Student: The target is large ribosomal subunit protein bL21 from a Chloroflexota bacterium.

Target sequence: MYVVMQIGTRQYIASEGNTIDIDKIDKDPGEAVTFDNILLINSKDKITLGKPHIEGAKVEATVETHLRDKKVLAFRYKNKTRSGTKRGHRQHKTKILINKINIGQKKTIKKSTENK

Starting minibinder: DLINYFINIVYLIVEFEFEQRGLELKPEQRRRIEEYIREAVRKIEKAEDPEEEEEEAAEAIKEVIKFVEELIEAQEAD

The two are predicted to dock like this:
């Protein structure tokens, strides 16, 4: 199970027990943070798509450390052609540990969204 | 917009699925996925009302996830 969440201008995938590197946030290592801007939930064979957000869904995470010099290799729909390799400028990132993903009651938050 | 939302999610999922398994996305697999994205975008663009647009996007995401899982299974079998 994992979710796609939006933090700032970027989207990230979160899975319980994993760590991810996100754009730097103004939190100290050891601080808890909650992200409620959840765009998609993939629960095994069930996919819930928000429009634009899934209500009642949250990701609870803990800041582990702040990092520099982390590149994320991603598909860029703007540039379909190979951009070569990664061009490294040191980026300020925050490593967070995904403690828990709270999806709430998906039926309770459903309005026009079809549950497959 | 919904199309940009769809595209961003698909790329994130592909990257995540391959990284979680320690696999590299091959150039031909990347091309196949890009073709899937273009086809899905066309279907979404053809939708006549917001309800159909949402349905096409959700279905397209589901299909891409299934396709990515199939690519991974084939690569792990090699």
């Amino acid at each position: 199970m994992y979710v796609v969440m939006q933090i700032g201008t970027r989207q990230y995938i979160a899975s319980e027990g994993n760590t991810i590197d996100i754009d730097k946030i103004d939190k100290d290592p050891g601080e808890a943070v909650t992200f409620d801007n959840i765009l998609l939930i993939n629960s095994k064979d069930k996919i819930t798509l928000g429009k634009p957000h899934i209500e009642g869904a949250k990701v609870e995470a803990t800041v582990e450390t702040h990092l520099r010099d982390k590149k994320v290799l991603a598909f860029r729909y703007k540039n379909k052609t190979r951009s070569g390799t990664k061009r490294g400028h040191r980026q300020h990132k925050t490593k967070i540990l995904i403690n828990k993903i709270n999806i709430g009651q998906k039926k309770t938050i459903k309005k026009s969204t079809e549950n497959k | 917009d919904l199309i940009n939302y769809f595209i961003n999610i698909v790329y994130l999922i592909v990257e995540f699925e391959f990284e979680q398994r320690g696999l590299e996305l091959k150039p031909e697999q990347r091309r196949r996925i890009e073709e899937y994205i273009r086809e899905a975008v066309r279907k979404i663009e053809k939708a006549e009302d917001p309800e159909e647009e949402e349905e096409e996007a959700a279905e397209a995401i589901k299909e891409v996830i299934k396709f990515v899982e199939e690519l991974i299974e084939a690569q792990e079998a090699d």

Nothing here has been made or tested, so structures and binding outcomes alike are predictions.

What does I9Y/I13W/R38D do? Binder Ile9 rests against target Val4 and Leu40, Ile13 against target Tyr2, and Arg38 makes no stable contact.

Tutor: The variant is predicted to bind more weakly, with no reliable placement on the target. Two bulky rings may overcrowd this hydrophobic patch. The starting design remains the incumbent.

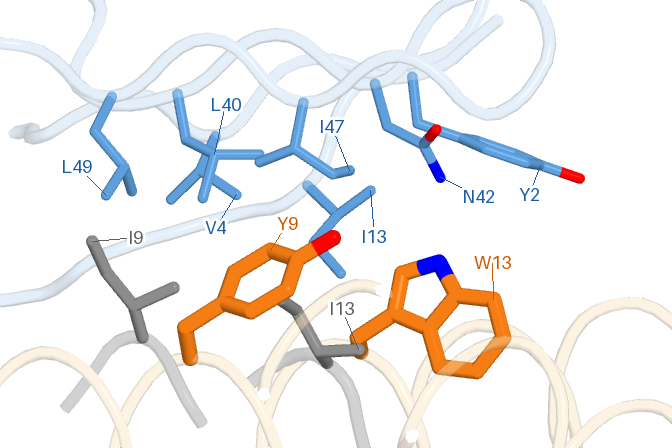
I9Y and I13W near target Tyr2, Val4 and Leu40, with old side chains gray, new ones orange and target residues blue. Dashes in these pictures mark polar contacts in a single prediction; the discussion ignores those that don't recur across predictions.

Student: And I9F/E17Q/Q20M? Besides Ile9, this replaces Glu17, hydrogen-bonded to target Tyr2, and Gln20, which grazes target Asn18.

Tutor: Weaker binding is predicted, again without a trustworthy pose. Both discarded variants put a ring at binder position 9, suggesting limited room, though neither isolates it.

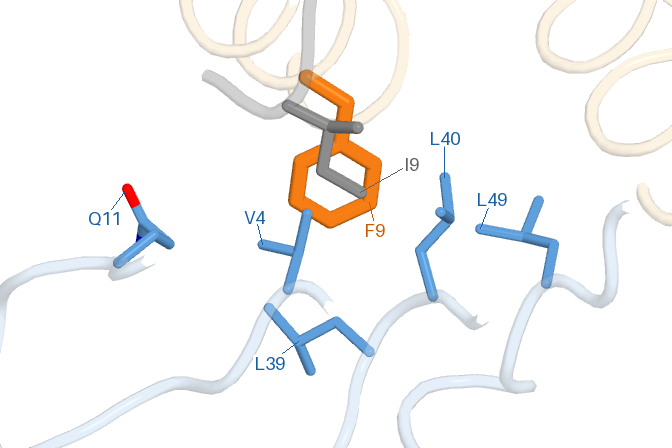
I9F beside target Val4, Leu39 and Leu40.

Student: What about L12K/E17D/E19K? Leu12 touches target Gln11 and Ile13, Glu17 bonds to target Tyr2, and Glu19 has no steady partner.

Tutor: This is also predicted to bind more weakly and is dropped. Its position is uncertain, but a charge beside the target's nonpolar Ile13 could be costly.

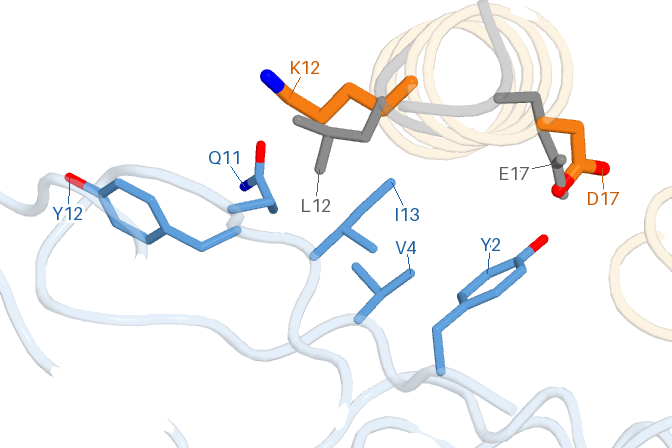
L12K and E17D near target Tyr2, Gln11 and Ile13.

Student: Next is Y5F/I7V/L12F. Tyr5 lies against target Leu39 and Leu49 and hydrogen-bonds to the Leu39 backbone. Leu12 meets target Gln11 and Ile13; Ile7 has no partner.

Tutor: Predicted binding is about the same, so the incumbent stays. The pose shifts: Phe5 keeps the packing without the bond, while Phe12 also reaches target Val4 and Tyr12. Gains and losses may cancel.

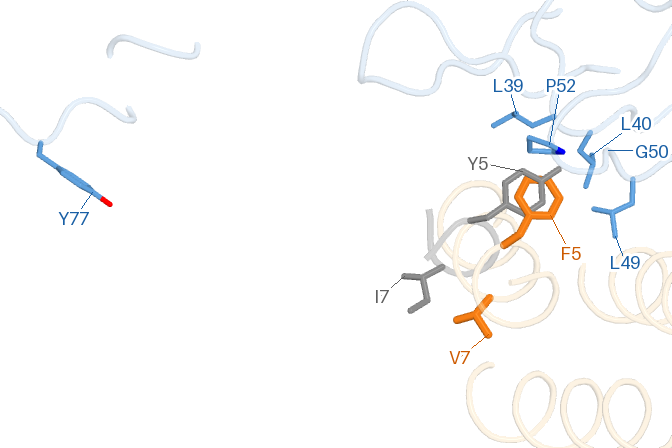
Y5F and I7V, shown with target Leu39, Leu49 and Pro52.

Student: How does L12T/E54H/A60G fare? Leu12 is replaced again, Glu54 leans on target Lys51, and Ala60 is off the interface.

Tutor: It is predicted to bind more tightly and becomes the incumbent. Thr12 retains contact with target Ile13. His54 touches target Leu49 and Lys51 and hydrogen-bonds to the Leu49 backbone, plausibly anchoring the binder's third helix. Binder Tyr5 also gains target Pro52, and binder Ile13 gains Val4.

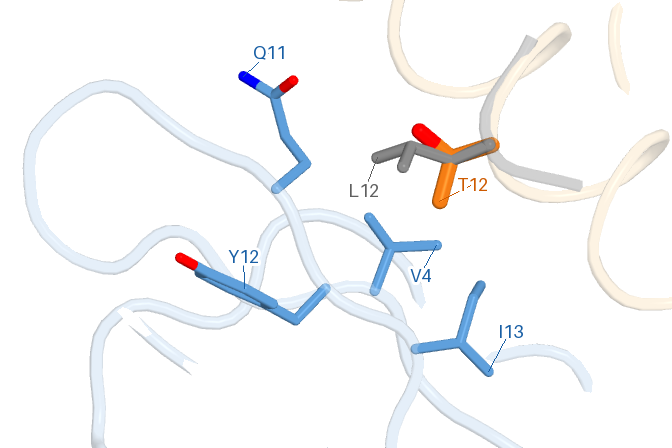
L12T beside target Gln11 and Ile13.

Student: And L2M/F16W/A58E? Leu2 and Ala58 only brush target Leu49, while Phe16 covers target Tyr2 and Ile13.

Tutor: Tighter binding is predicted, and all three carry forward. Met2 has no steady contact, Trp16 offers the same partners a broader ring, and Glu58 packs against target Leu49 and bonds to its backbone. Either of the latter two could explain the gain.

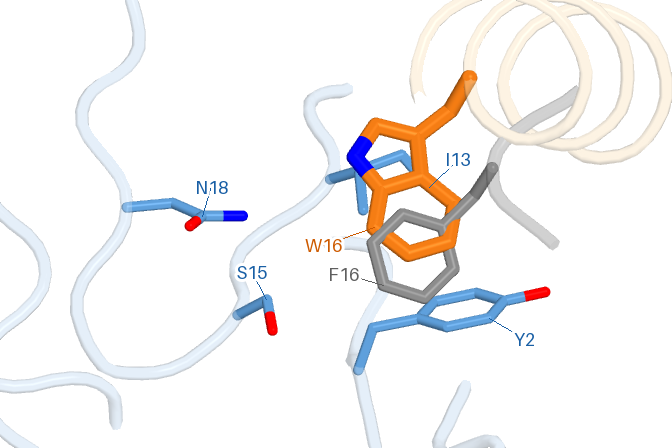
F16W with target Tyr2 and Ile13.

Student: What of D1S/I9V/D78Q? Ile9 now touches target Val4 and Leu39; the terminal aspartates have no partners.

Tutor: Predicted binding is essentially unchanged, and the incumbent stands. Val9 meets target Val4 and Leu40, and binder Tyr5 regains its Leu39 backbone bond. A smaller hydrophobic residue seems tolerated.

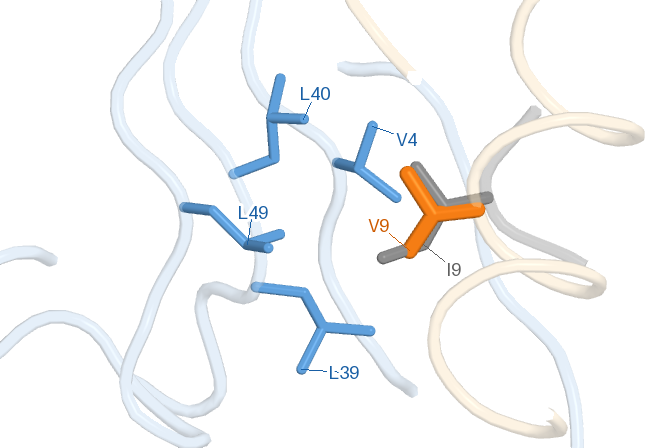
I9V among target Val4, Leu39 and Leu40.

Student: Then L25Y/I61M/A77N? Of these, only Ile61 engages the target, at Leu40 and Leu49.

Tutor: The prediction stays about level, so nothing is kept. Met61 retains only Leu40, and its hydrophobic chain may be an adequate substitute.

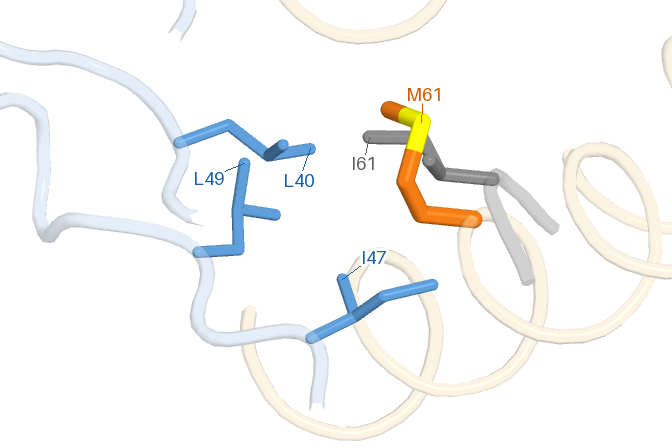
I61M near target Leu40, Ile47 and Leu49.

Student: What about E15D/E53R/V68A, where none of the old residues holds the target?

Tutor: No real change in binding is predicted, and the incumbent remains. The replacements make no lasting contact either, which probably explains why even a charge reversal matters little.

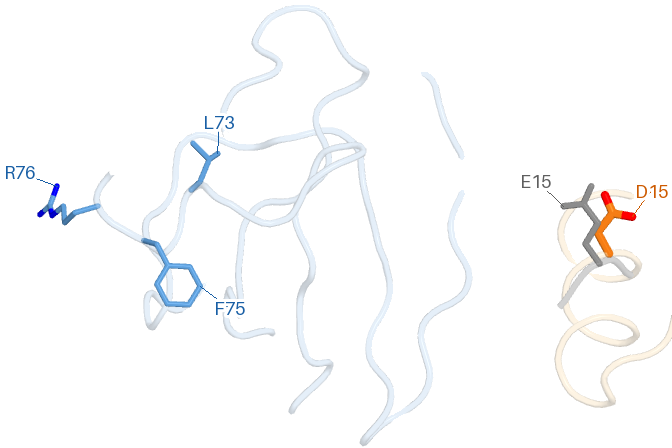
E15D with target Leu73, Phe75 and Arg76.

Student: And Y5W/E15S/E19T/L25V? Tyr5 now sits against target Leu39 and Pro52, bonding to the Pro52 backbone. The others lack partners.

Tutor: This one is predicted to bind more weakly and is set aside. Trp5 keeps the packing but not the bond, and binder Glu58 loses its bond to target Leu49. The larger ring may disturb the neighboring fit.

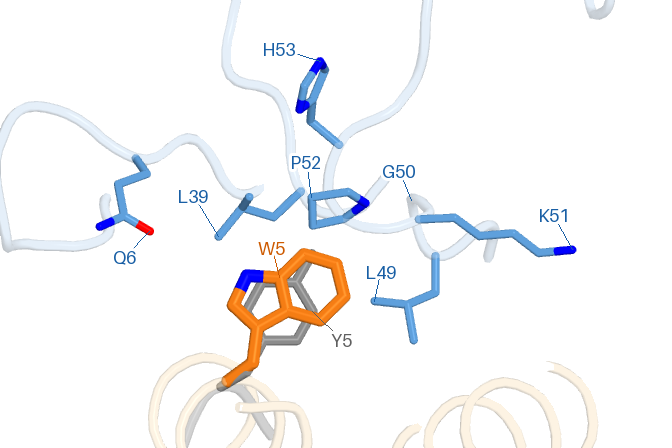
Y5W near target Leu39, Leu49 and Pro52.

Student: How about I3P/Y5M/Y36K/E45R? Again only Tyr5 engages the target, through Leu39 and Pro52.

Tutor: The variant is predicted to bind more tightly, making it the incumbent. Met5 touches both without a hydrogen bond, so that bond looks dispensable. A flexible chain may fit better than a ring, though the other substitutions could contribute without touching the target.

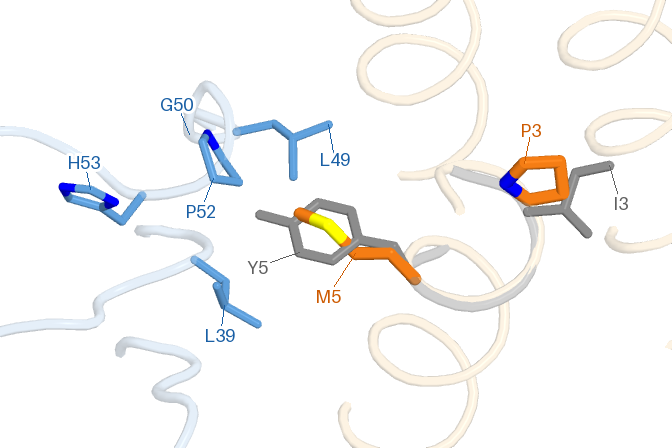
Y5M and I3P, shown with target Leu39 and Pro52.

Student: Next comes A57F/E58D/K62L. Ala57 skims target Leu49, Glu58 packs against it and bonds to its backbone, and Lys62 rests on target Ile47.

Tutor: Much weaker binding is predicted, and the step is rejected. The pose shifts, Phe57 finds no steady partner, and both Asp58 and binder His54 lack the Leu49 backbone bond. Leu62 adds Leu49 contact, apparently without compensating. Aspartate may be too short, or phenylalanine too bulky.

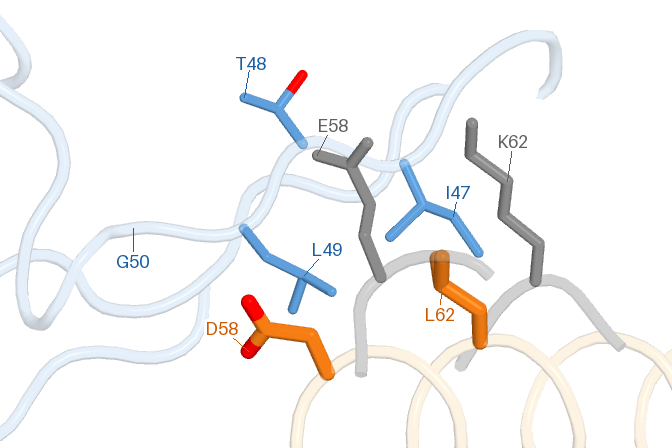
E58D and K62L beside target Ile47 and Leu49.

Student: And T12W/H54V/A57W? Thr12 touches target Ile13. His54 bonds to the backbone of target Leu49 and Gly50 and lies against Leu49 and Lys51. Ala57 skims Leu49.

Tutor: It is predicted to bind far more weakly, so the incumbent holds. Trp12 bonds to the target's Gln11 backbone and Trp57 contacts Leu49, but Val54 keeps only Lys51, and binder Glu58 loses its bond too. The lost Leu49 bonds probably outweigh the new contacts.

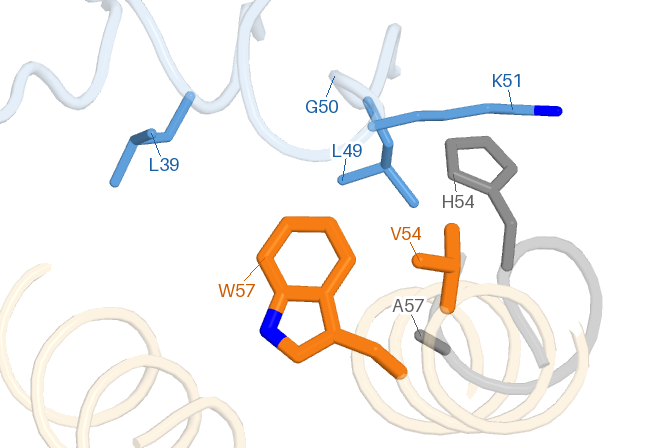
H54V and A57W near target Leu49, Gly50 and Lys51.

Student: What does Y11L/E17L/D78Q do? Glu17 now only grazes target Tyr2, and the others have no partners.

Tutor: It is predicted to bind more tightly and takes over as incumbent. None of the new residues holds the target, so contacts don't explain the gain.

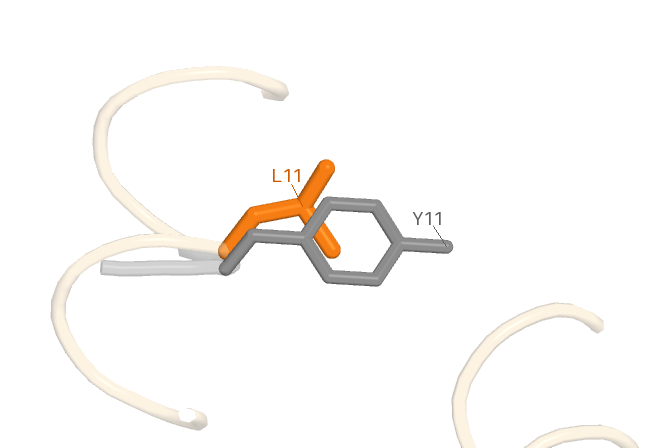
Y11L, with no target residue close enough to draw.

Student: Then I9T/E24L/Q29H? Ile9 meets target Val4 and Leu39; the others are off the interface.

Tutor: Predicted binding weakens, and these are dropped. Thr9 touches target Val4 and Leu40, where its polar hydroxyl probably suits the nonpolar surroundings poorly.

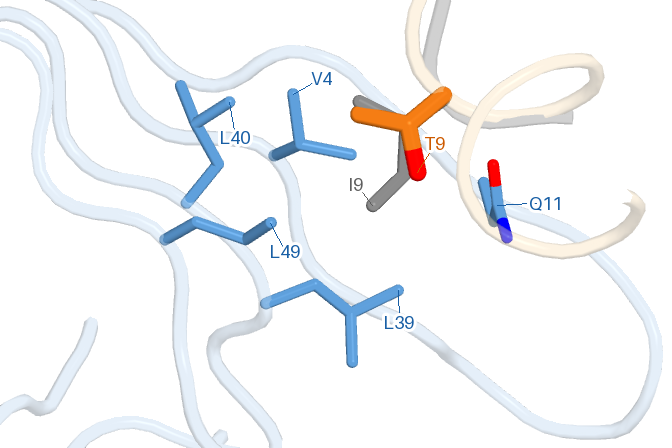
I9T among target Val4, Leu39 and Leu40.

Student: And D1S/I9V/L23V? Ile9 has those same partners, while Asp1 and Leu23 have none.

Tutor: Tighter binding is predicted, giving a new incumbent. Val9 touches target Val4, Leu39 and Leu40 together, which may help. However, D1S and I9V appeared earlier without a gain, so L23V or the intervening substitutions may matter.

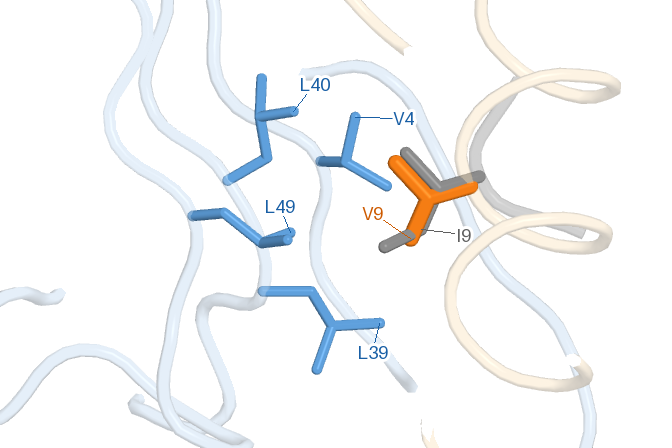
I9V with target Val4, Leu39 and Leu40.

Student: What about A57L/E58P/I61V? Ala57 brushes target Leu49, Glu58 packs against it and bonds to its backbone, and Ile61 spans target Leu40, Ile47 and Leu49.

Tutor: The design is predicted to bind much more weakly and is discarded. Leu57 gains Leu49, but Pro58, Val61 and binder His54 all lose it, and both backbone bonds vanish. Proline cannot replace glutamate's bond and may distort the helix.

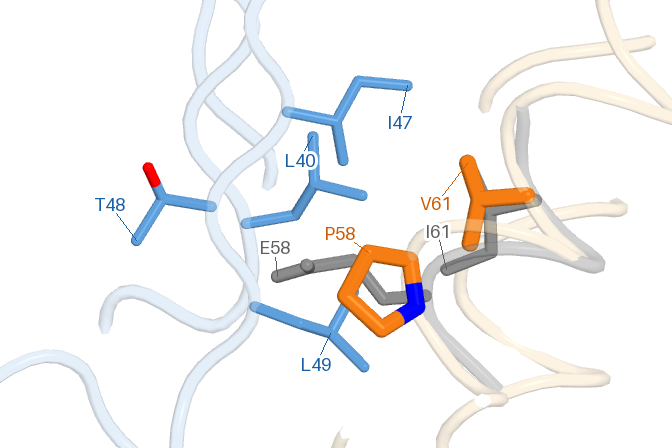
I61V and E58P near target Leu40, Ile47 and Leu49.

Student: And V9T/I37V/K46A/A77N? Only Val9 contacts the target, at Val4, Leu39 and Leu40.

Tutor: Weaker binding is predicted, leaving the incumbent in place. Thr9 keeps Val4 and Leu40 but loses Leu39. Threonine is about valine's size, so polarity is the likely problem, although other substitutions accompany it both times.

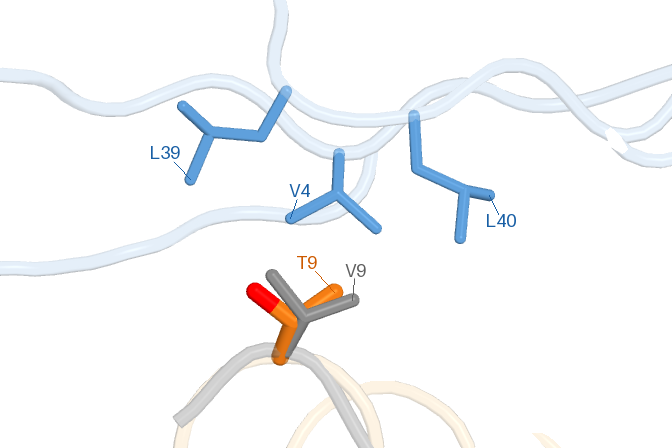
V9T beside target Val4, Leu39 and Leu40.

Student: Which design is best overall, and what does this target want?

Tutor: The incumbent from D1S/I9V/L23V, which is predicted to bind far more tightly than the start, with a confidently modelled interface.

Final sequence: SMPNMFINVVLTIVEWLFEQRGVELKPEQRRRIEEKIREAVRKIRKAEDPEEEHEEAEEGIKEVIKFVEELIEAQEAQ

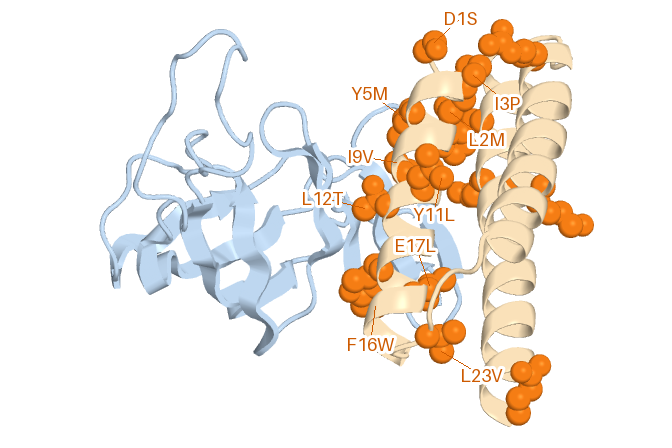
The final complex, with the target pale blue, the binder pale orange and side chains that differ from the start as orange spheres.

Tutor: The predictions favor two helices covering the target's hydrophobic strand residues. On the binder's first helix, they favor flexible Met5 against target Leu39, Leu49 and Pro52, and small, nonpolar Val9 against Val4, Leu39 and Leu40. Binder Thr12 meets target Gln11 and Ile13, binder Ile13 covers Tyr2, Val4 and Leu40, and aromatic Trp16 lies on target Tyr2 and Ile13.

On the third helix, they favor His54 and Glu58, both hydrogen-bonded to the target's Leu49 backbone. Alongside them, hydrophobic Ile61 spans target Leu40, Ile47 and Leu49, and Lys62 rests on Ile47.

They disfavor rings or threonine at binder position 9, and possibly tryptophan at 5. Above all, they disfavor enlarging Ala57 while replacing His54 or Glu58. Those substitutions always come together, so the blame cannot be divided, but each large predicted loss gives up both bonds to the Leu49 backbone.